# Editing a minibinder against a phage gp6-like head-tail connector protein

The target is a phage gp6-like head-tail connector protein from Acinetobacter.

Target sequence: MPLTVNDVAVHLRYDIDDQTMTDLQGLLDVSTQAVHDHIKAKFDADNKVHQRAILLLCGYYDKYRNVETGMPMFGDFLPDPVRALLNPYYVPLVM

Starting binder sequence: SNPLPEDFMTIDAEKGIIYILVDASKKIQKKVKKALKKLFKENGVDVKKAKLNDKGEVDLTFDIDFDLDFFEFMMEMYPKIKKEVEKILN

Predicted structure:
């Protein structure tokens, strides 16, 4: 069962209405893409560890959209504990 | 000089275990084990079990759920763990 906007809303303690639905879908999409980009072919939308990483990223990005700094710093796309959680699925590309 | 690799920590949320790779002697691994137990306790979380495995890792087992609040706590703990391990390795 892939994550839904409702799962994100429960995690972030948001009520769902028309505006929050759009915002939460955006967070879910961006966070899912970030996990997918990190572990690439290993990504599985039904994997509970991958889903946990996505939810953690939703919370992380939600905090940033409420802060003046704007863009996250380049060079570290995943928070360190999220990367540690995904470590078993990470496959280095370069030989 | 052995800098820590960026992937030195692995978190198994299903088993409630954090693995810390320490590419060093068993004596140094034991020092890391003791220091990390103390570090977690100083930050309000007791390690249930700490042992060395045959892959050169310090295994820290916790008797608490690795829920999303735990990962928020780990956002703060990760740099402290890294600093402590680097201190012992250097």

All structures and binding effects described here are computed predictions, not measurements.

## Design 1: phenylalanine 66 to aspartate

Where the starting binder's phenylalanine 66 becomes aspartate, predicted affinity falls steeply. Phe66 sits in a loop and hydrogen-bonds through its backbone to target Arg52, whereas the variant cannot be placed reliably on the target. Aspartate has the same backbone atoms, so the likelier problem is trading a large hydrophobic ring, which may support the loop, for a small charged group. The starting design stays.

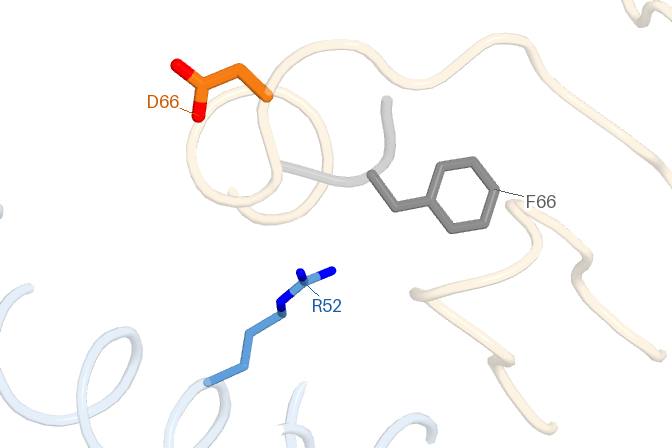
Phenylalanine 66 to aspartate, laid onto the earlier pose, with the old side chain gray, the new one orange and target Arg52 blue. Dashes in these pictures mark polar contacts in a single prediction; the text goes by what most predictions agree on, which may be fewer bonds.

## Design 2: glutamate 72 to tryptophan, tyrosine 78 to histidine

The variant with glutamate 72 to tryptophan and tyrosine 78 to histidine has a higher estimated affinity than the starting design. Both edits lie in the binder's second helix. Glu72 forms a salt bridge with target Lys63, while the broad Trp72 ring rests against target Tyr60 and Lys63. His78 keeps the contact with target Asp80 and hydrogen-bonds to it, replacing tyrosine's bond to target Arg83. Binder Ile11 and Phe71 also gain hydrophobic contacts. Either edit could be responsible, and both are carried forward.

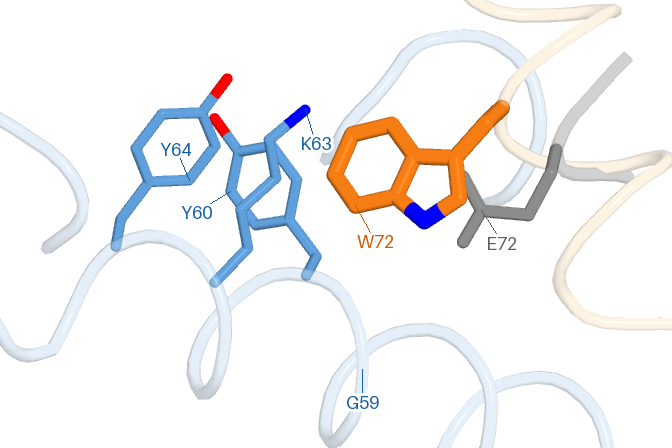
Glutamate 72 to tryptophan, with target Gly59, Tyr60, Lys63 and Tyr64.

## Design 3: isoleucine 11 to valine, methionine 74 to threonine

Against the best design so far, isoleucine 11 to valine with methionine 74 to threonine likely loses heavily on predicted binding. Ile11, in the first strand, touches target Pro81, Ala84 and Leu85 and shares a backbone hydrogen bond with Ala84. Binder Met74 meets the same proline from the second helix. Shortening both side chains may leave this hydrophobic patch underfilled, but no dependable complex emerges to show it. Neither edit is kept.

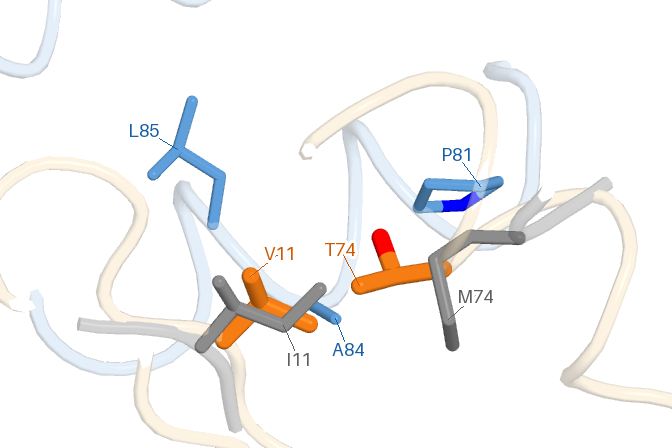
Isoleucine 11 to valine and methionine 74 to threonine, laid onto the earlier pose beside target Pro81, Ala84 and Leu85.

## Design 4: glutamate 14 to lysine, aspartate 67 to serine

With glutamate 14 to lysine and aspartate 67 to serine in place, modelled binding is much weaker than for the best design so far. Both original loop residues are peripheral: Glu14 grazes target Lys48, and Asp67 grazes target Arg52 and Leu56. Such faint contacts do not explain why the variant's placement becomes uncertain, although losing negative charge near basic residues may contribute. The pair is dropped.

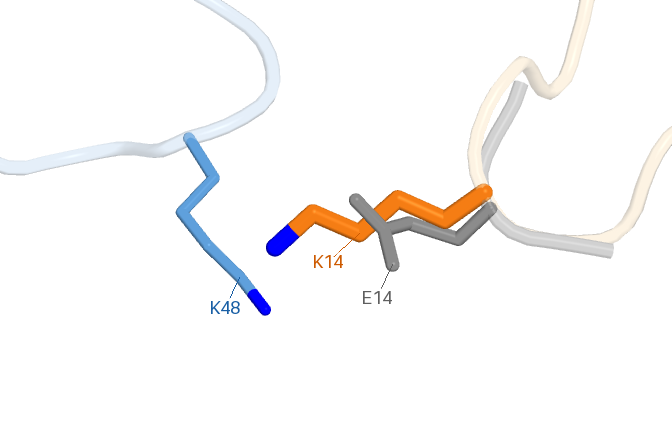
Glutamate 14 to lysine, laid onto the earlier pose near target Lys48.

## Design 5: phenylalanine 66 to tyrosine, aspartate 67 to tyrosine

Where phenylalanine 66 and aspartate 67 both become tyrosine, expected affinity drops sharply. In the best design so far, Phe66 leans on target Leu56, while Asp67 only skims the surface. The variant has no trustworthy binding arrangement. An added hydroxyl or a second bulky ring may fit this loop poorly, and both edits are discarded.

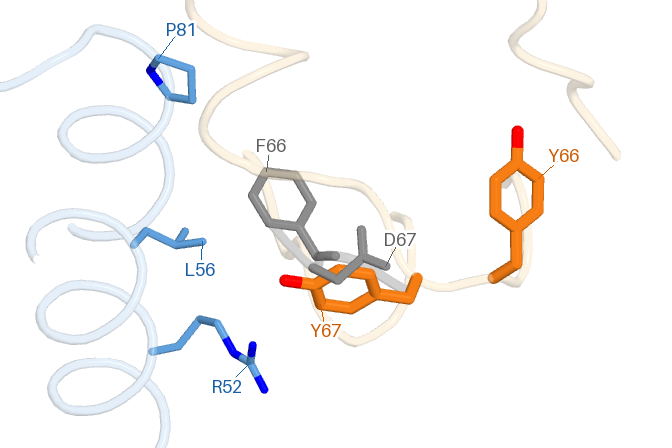
Phenylalanine 66 and aspartate 67 to tyrosine, laid onto the earlier pose beside target Arg52, Leu56 and Pro81.

## Design 6: glutamate 6 to proline

The glutamate 6 to proline variant's affinity is estimated to be far below that of the best design so far. Glu6 only brushes target Arg83 here, yet replacing it leaves the binder's position unresolved. Proline restricts backbone geometry and lacks an amide hydrogen, so it may distort this loop. Glutamate stays.

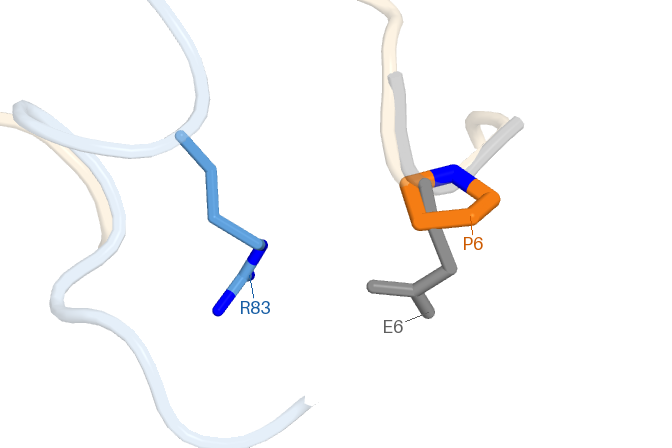
Glutamate 6 to proline, with target Arg83.

## Design 7: glutamate 6 to aspartate, aspartate 7 to glutamine

Against the best design so far, glutamate 6 to aspartate with aspartate 7 to glutamine is predicted to lose badly on binding. Beforehand, Glu6 lightly touches target Arg83 and the Asp7 backbone hydrogen-bonds to target Asn87. Afterwards, no convincing complex is found. Changed lengths and charges may reshape the loop, though the contacts leave the cause open. Neither edit is retained.

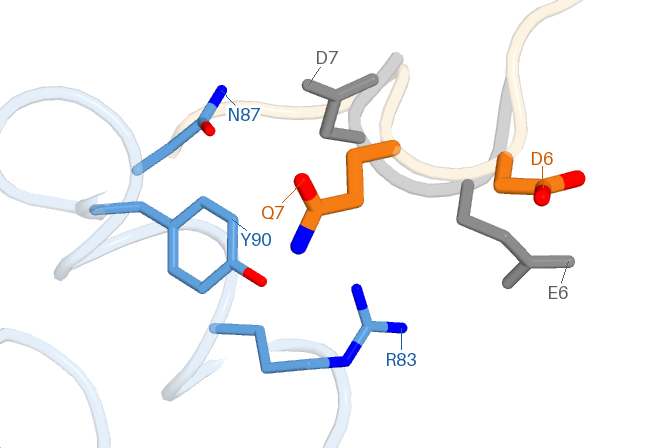
Glutamate 6 to aspartate and aspartate 7 to glutamine, laid onto the earlier pose near target Arg83, Asn87 and Tyr90.

## Design 8: phenylalanine 71 to leucine, histidine 78 to tyrosine

With phenylalanine 71 to leucine and histidine 78 to tyrosine in place, computed binding is stronger than for the best design so far. The binder shifts on the target. In the second helix, Phe71 contacts target Leu56, Tyr60, Pro79, Pro81 and Val82, whereas Leu71 nestles against target Arg52, Leu56 and Leu85. The restored Tyr78 gives up histidine's hydrogen bond and lies against target Asp80 and Pro81.

Elsewhere, binder Ala13 reaches target Val49, binder Glu14 hydrogen-bonds to target Tyr89, and binder Leu68 trades target Gly59 for Arg52. The binder loses its Asp7 backbone bond to target Asn87 and its Met74 packing against target Pro81. The smaller leucine may allow a better overall fit, but its effect cannot be separated from tyrosine's. Both edits are carried forward.

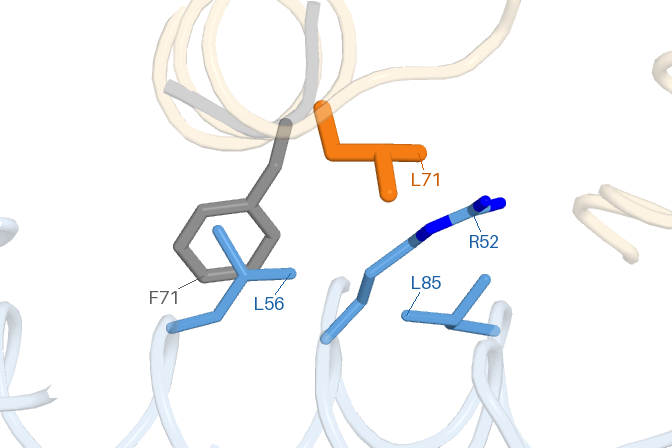
Phenylalanine 71 to leucine, with the old binder laid onto the new pose beside target Arg52, Leu56 and Leu85.

## Design 9: leucine 68 to valine

Where leucine 68 becomes valine, the binder's predicted affinity declines. From the second helix, Leu68 contacts target His11, Arg52, Leu55 and Leu56. Valine keeps all but Leu56, which binder Met75 now touches. Leucine's extra reach, or its greater tendency to form helices, probably matters, so it stays.

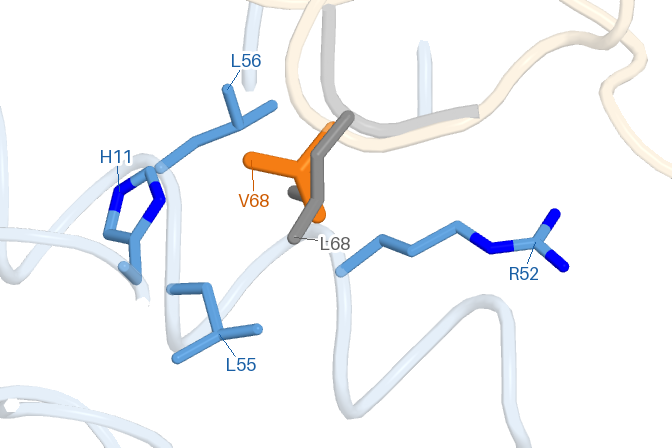
Leucine 68 to valine, with target His11, Arg52, Leu55 and Leu56.

## Design 10: glutamate 14 to leucine, leucine 71 to serine

The variant with glutamate 14 to leucine and leucine 71 to serine has a far lower estimated affinity than the best design so far. It cannot be positioned with confidence. A leucine side chain cannot reproduce Glu14's hydrogen bond to target Tyr89, and small, polar serine seems a poor substitute against target Leu56 and Leu85. Either loss could matter, and both edits are dropped.

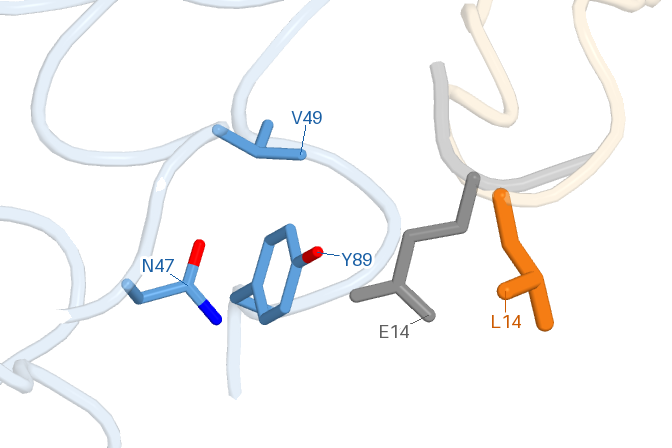
Glutamate 14 to leucine, laid onto the earlier pose near target Asn47, Val49 and Tyr89.

## Design 11: methionine 77 to alanine

Against the best design so far, methionine 77 to alanine likely wins on modelled binding. Neither residue makes lasting contact with the target, so the interface does not explain the gain. Alanine favors helices and might steady the binder's second helix. The edit is carried forward.

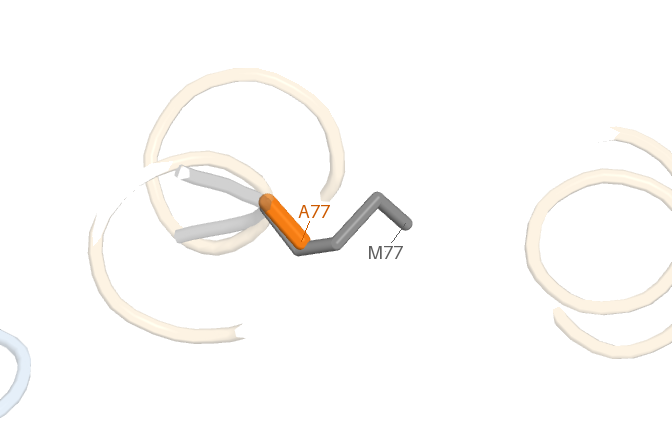
Methionine 77 to alanine, with no target residue close enough to draw.

## Design 12: aspartate 7 to glutamine, phenylalanine 66 to lysine

With aspartate 7 to glutamine and phenylalanine 66 to lysine in place, predicted binding is much weaker than for the best design so far. In that design, Asp7 forms a salt bridge with target Arg83 and the Phe66 backbone bonds to target Arg52. The variant yields no reliable complex. Neutral glutamine cannot keep the salt bridge, and lysine replaces a hydrophobic ring with positive charge near an arginine, so both are plausible causes. Neither is kept.

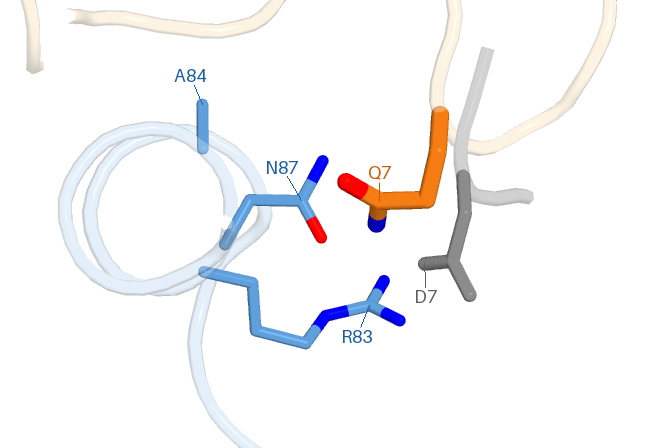
Aspartate 7 to glutamine, with target Arg83, Ala84 and Asn87.

## Design 13: glutamate 6 to tryptophan, tyrosine 78 to glutamine

Where glutamate 6 becomes tryptophan and tyrosine 78 becomes glutamine, computed affinity plunges. Trp6 lies against target Arg83 and Tyr90 but lacks the earlier backbone bond to Arg83. Gln78, like tyrosine, touches target Asp80 and Pro81. Binder Ala13, Glu14 and Met75 lose their respective contacts with target Val49, Tyr89 and Val82, suggesting that the wider fit suffers. The pair is rejected.

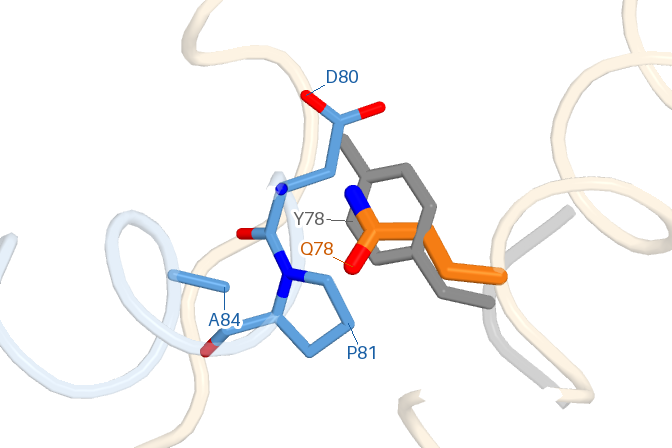
Tyrosine 78 to glutamine, with target Asp80, Pro81 and Ala84.

## Design 14: aspartate 7 to glutamate, methionine 75 to serine

Affinity with aspartate 7 to glutamate and methionine 75 to serine is estimated to be lower than for the best design so far. Glu7 keeps the charge but loses the salt bridge to target Arg83. In the second helix, Met75 spans target Tyr60, Pro79, Pro81 and Val82, while serine reaches only Tyr60 and Pro81. Binder Leu68 and Leu71 also lose target Leu56, although binder Trp72 picks it up. Side-chain length may matter at either position, and neither edit is kept.

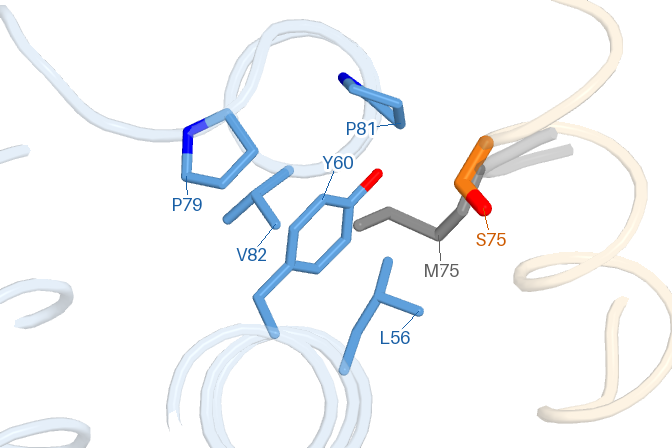
Methionine 75 to serine, with target Leu56, Tyr60, Pro79, Pro81 and Val82.

## Design 15: lysine 15 to threonine

Against the best design so far, lysine 15 to threonine likely ties on predicted binding. This loop position has no persistent target contact with either side chain, which fits the neutral result. Lysine stays.

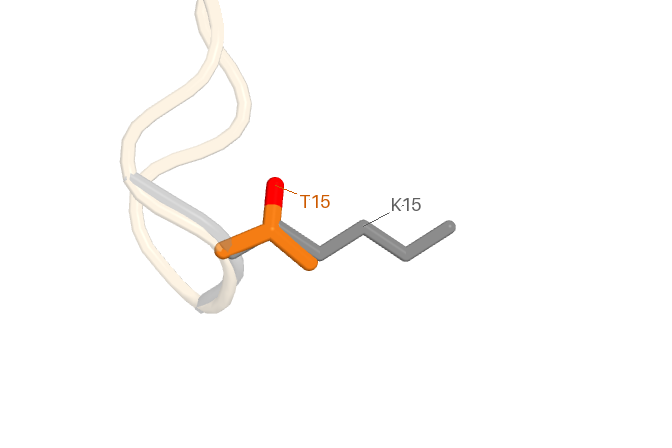
Lysine 15 to threonine, with no target residue near enough to show.

## Design 16: methionine 9 to tryptophan, tryptophan 72 to valine

With methionine 9 to tryptophan and tryptophan 72 to valine in place, expected binding is far weaker than for the best design so far. In the first strand, Trp9 preserves methionine's contact with target Ala84 and backbone bond to target Asn87, and adds target Pro81. Trp72 rests on target Gly59, whose lack of a side chain may leave room for a large ring, whereas Val72 merely grazes target His11 and Leu56. Binder Glu6 also approaches the like-charged target Asp76. Lost packing or repulsion could outweigh the new contacts, and both edits are dropped.

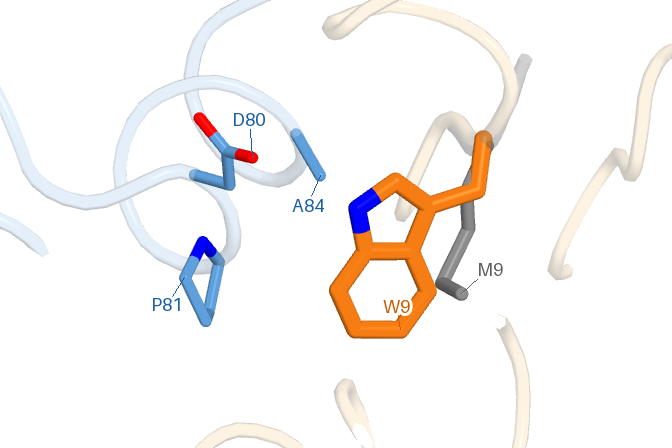
Methionine 9 to tryptophan, with target Asp80, Pro81 and Ala84.

## Design 17: glutamate 6 to glutamine

Where glutamate 6 becomes glutamine, predicted affinity is roughly preserved. Gln6 keeps the backbone hydrogen bond to target Arg83 and also rests against that residue. Negative charge therefore seems dispensable here, but without a gain the edit is not adopted.

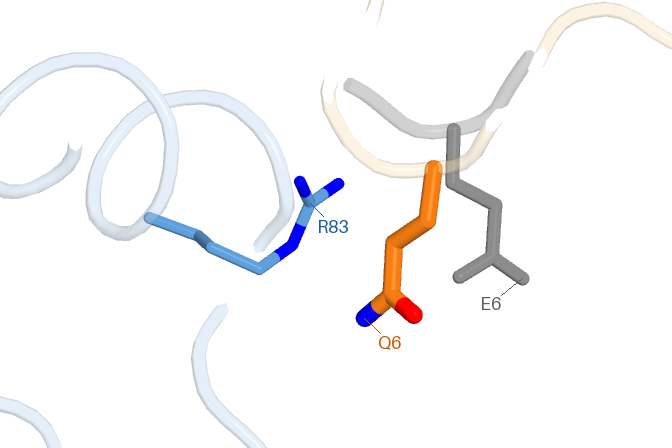
Glutamate 6 to glutamine, with target Arg83.

## Design 18: aspartate 7 to tyrosine, methionine 74 to leucine

The variant with aspartate 7 to tyrosine and methionine 74 to leucine has a much lower estimated affinity than the best design so far. Tyr7 loses the salt bridge to target Arg83 and only skims target Asn87, while Leu74 loses methionine's faint contact with target Pro81. Binder Glu6 loses its backbone bond, and binder Met75 parts from target Pro79 and Val82. The salt bridge is a plausible cause, but position 7 is never edited alone. Neither edit is kept.

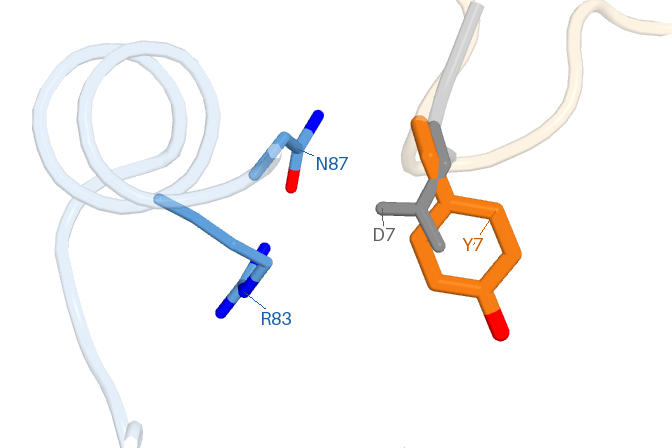
Aspartate 7 to tyrosine, with target Arg83 and Asn87.

## What this target wants from a binder

Design 11 is the best overall, with a confidently modelled interface and far stronger predicted binding than the start. It carries phenylalanine 71 to leucine, glutamate 72 to tryptophan and methionine 77 to alanine, with position 78 back at tyrosine.

Final binder sequence: SNPLPEDFMTIDAEKGIIYILVDASKKIQKKVKKALKKLFKENGVDVKKAKLNDKGEVDLTFDIDFDLDFLWFMMEAYPKIKKEVEKILN

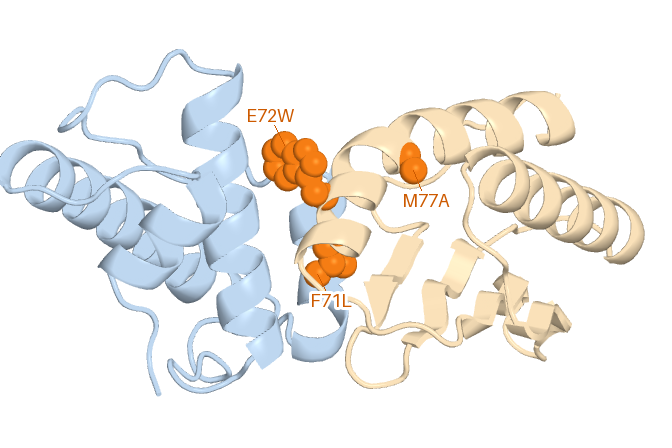
The final complex, with the target pale blue, the binder pale orange and side chains that differ from the start as orange spheres.

The predictions favor a hydrophobic face on the binder's second helix. Leucines at 68 and 71 cover the region around target Leu56, a large ring at 72 lies over target Gly59, a long methionine at 75 reaches from target Tyr60 to Val82, and tyrosine at 78 meets target Asp80 and Pro81. Outside the interface, alanine is preferred to methionine at 77.

They also favor preserving the first strand and its loops. Hydrophobic binder Met9 and Ile11 sit on target Ala84, with backbone bonds to target Asn87 and Ala84 respectively, and binder Thr10 also bonds to Asn87. On either side, the binder's short, acidic Asp7 pairs with target Arg83, and its Glu14 hydrogen-bonds to target Tyr89.

Single edits argue against proline at binder position 6, aspartate at 66 and valine at 68, while glutamine at 6 and threonine at 15 appear tolerated. Paired edits suggest, less directly, avoiding replacement of binder Asp7, Glu14 or Asp67 and avoiding smaller side chains than the final design has at 11, 71, 72 and 75.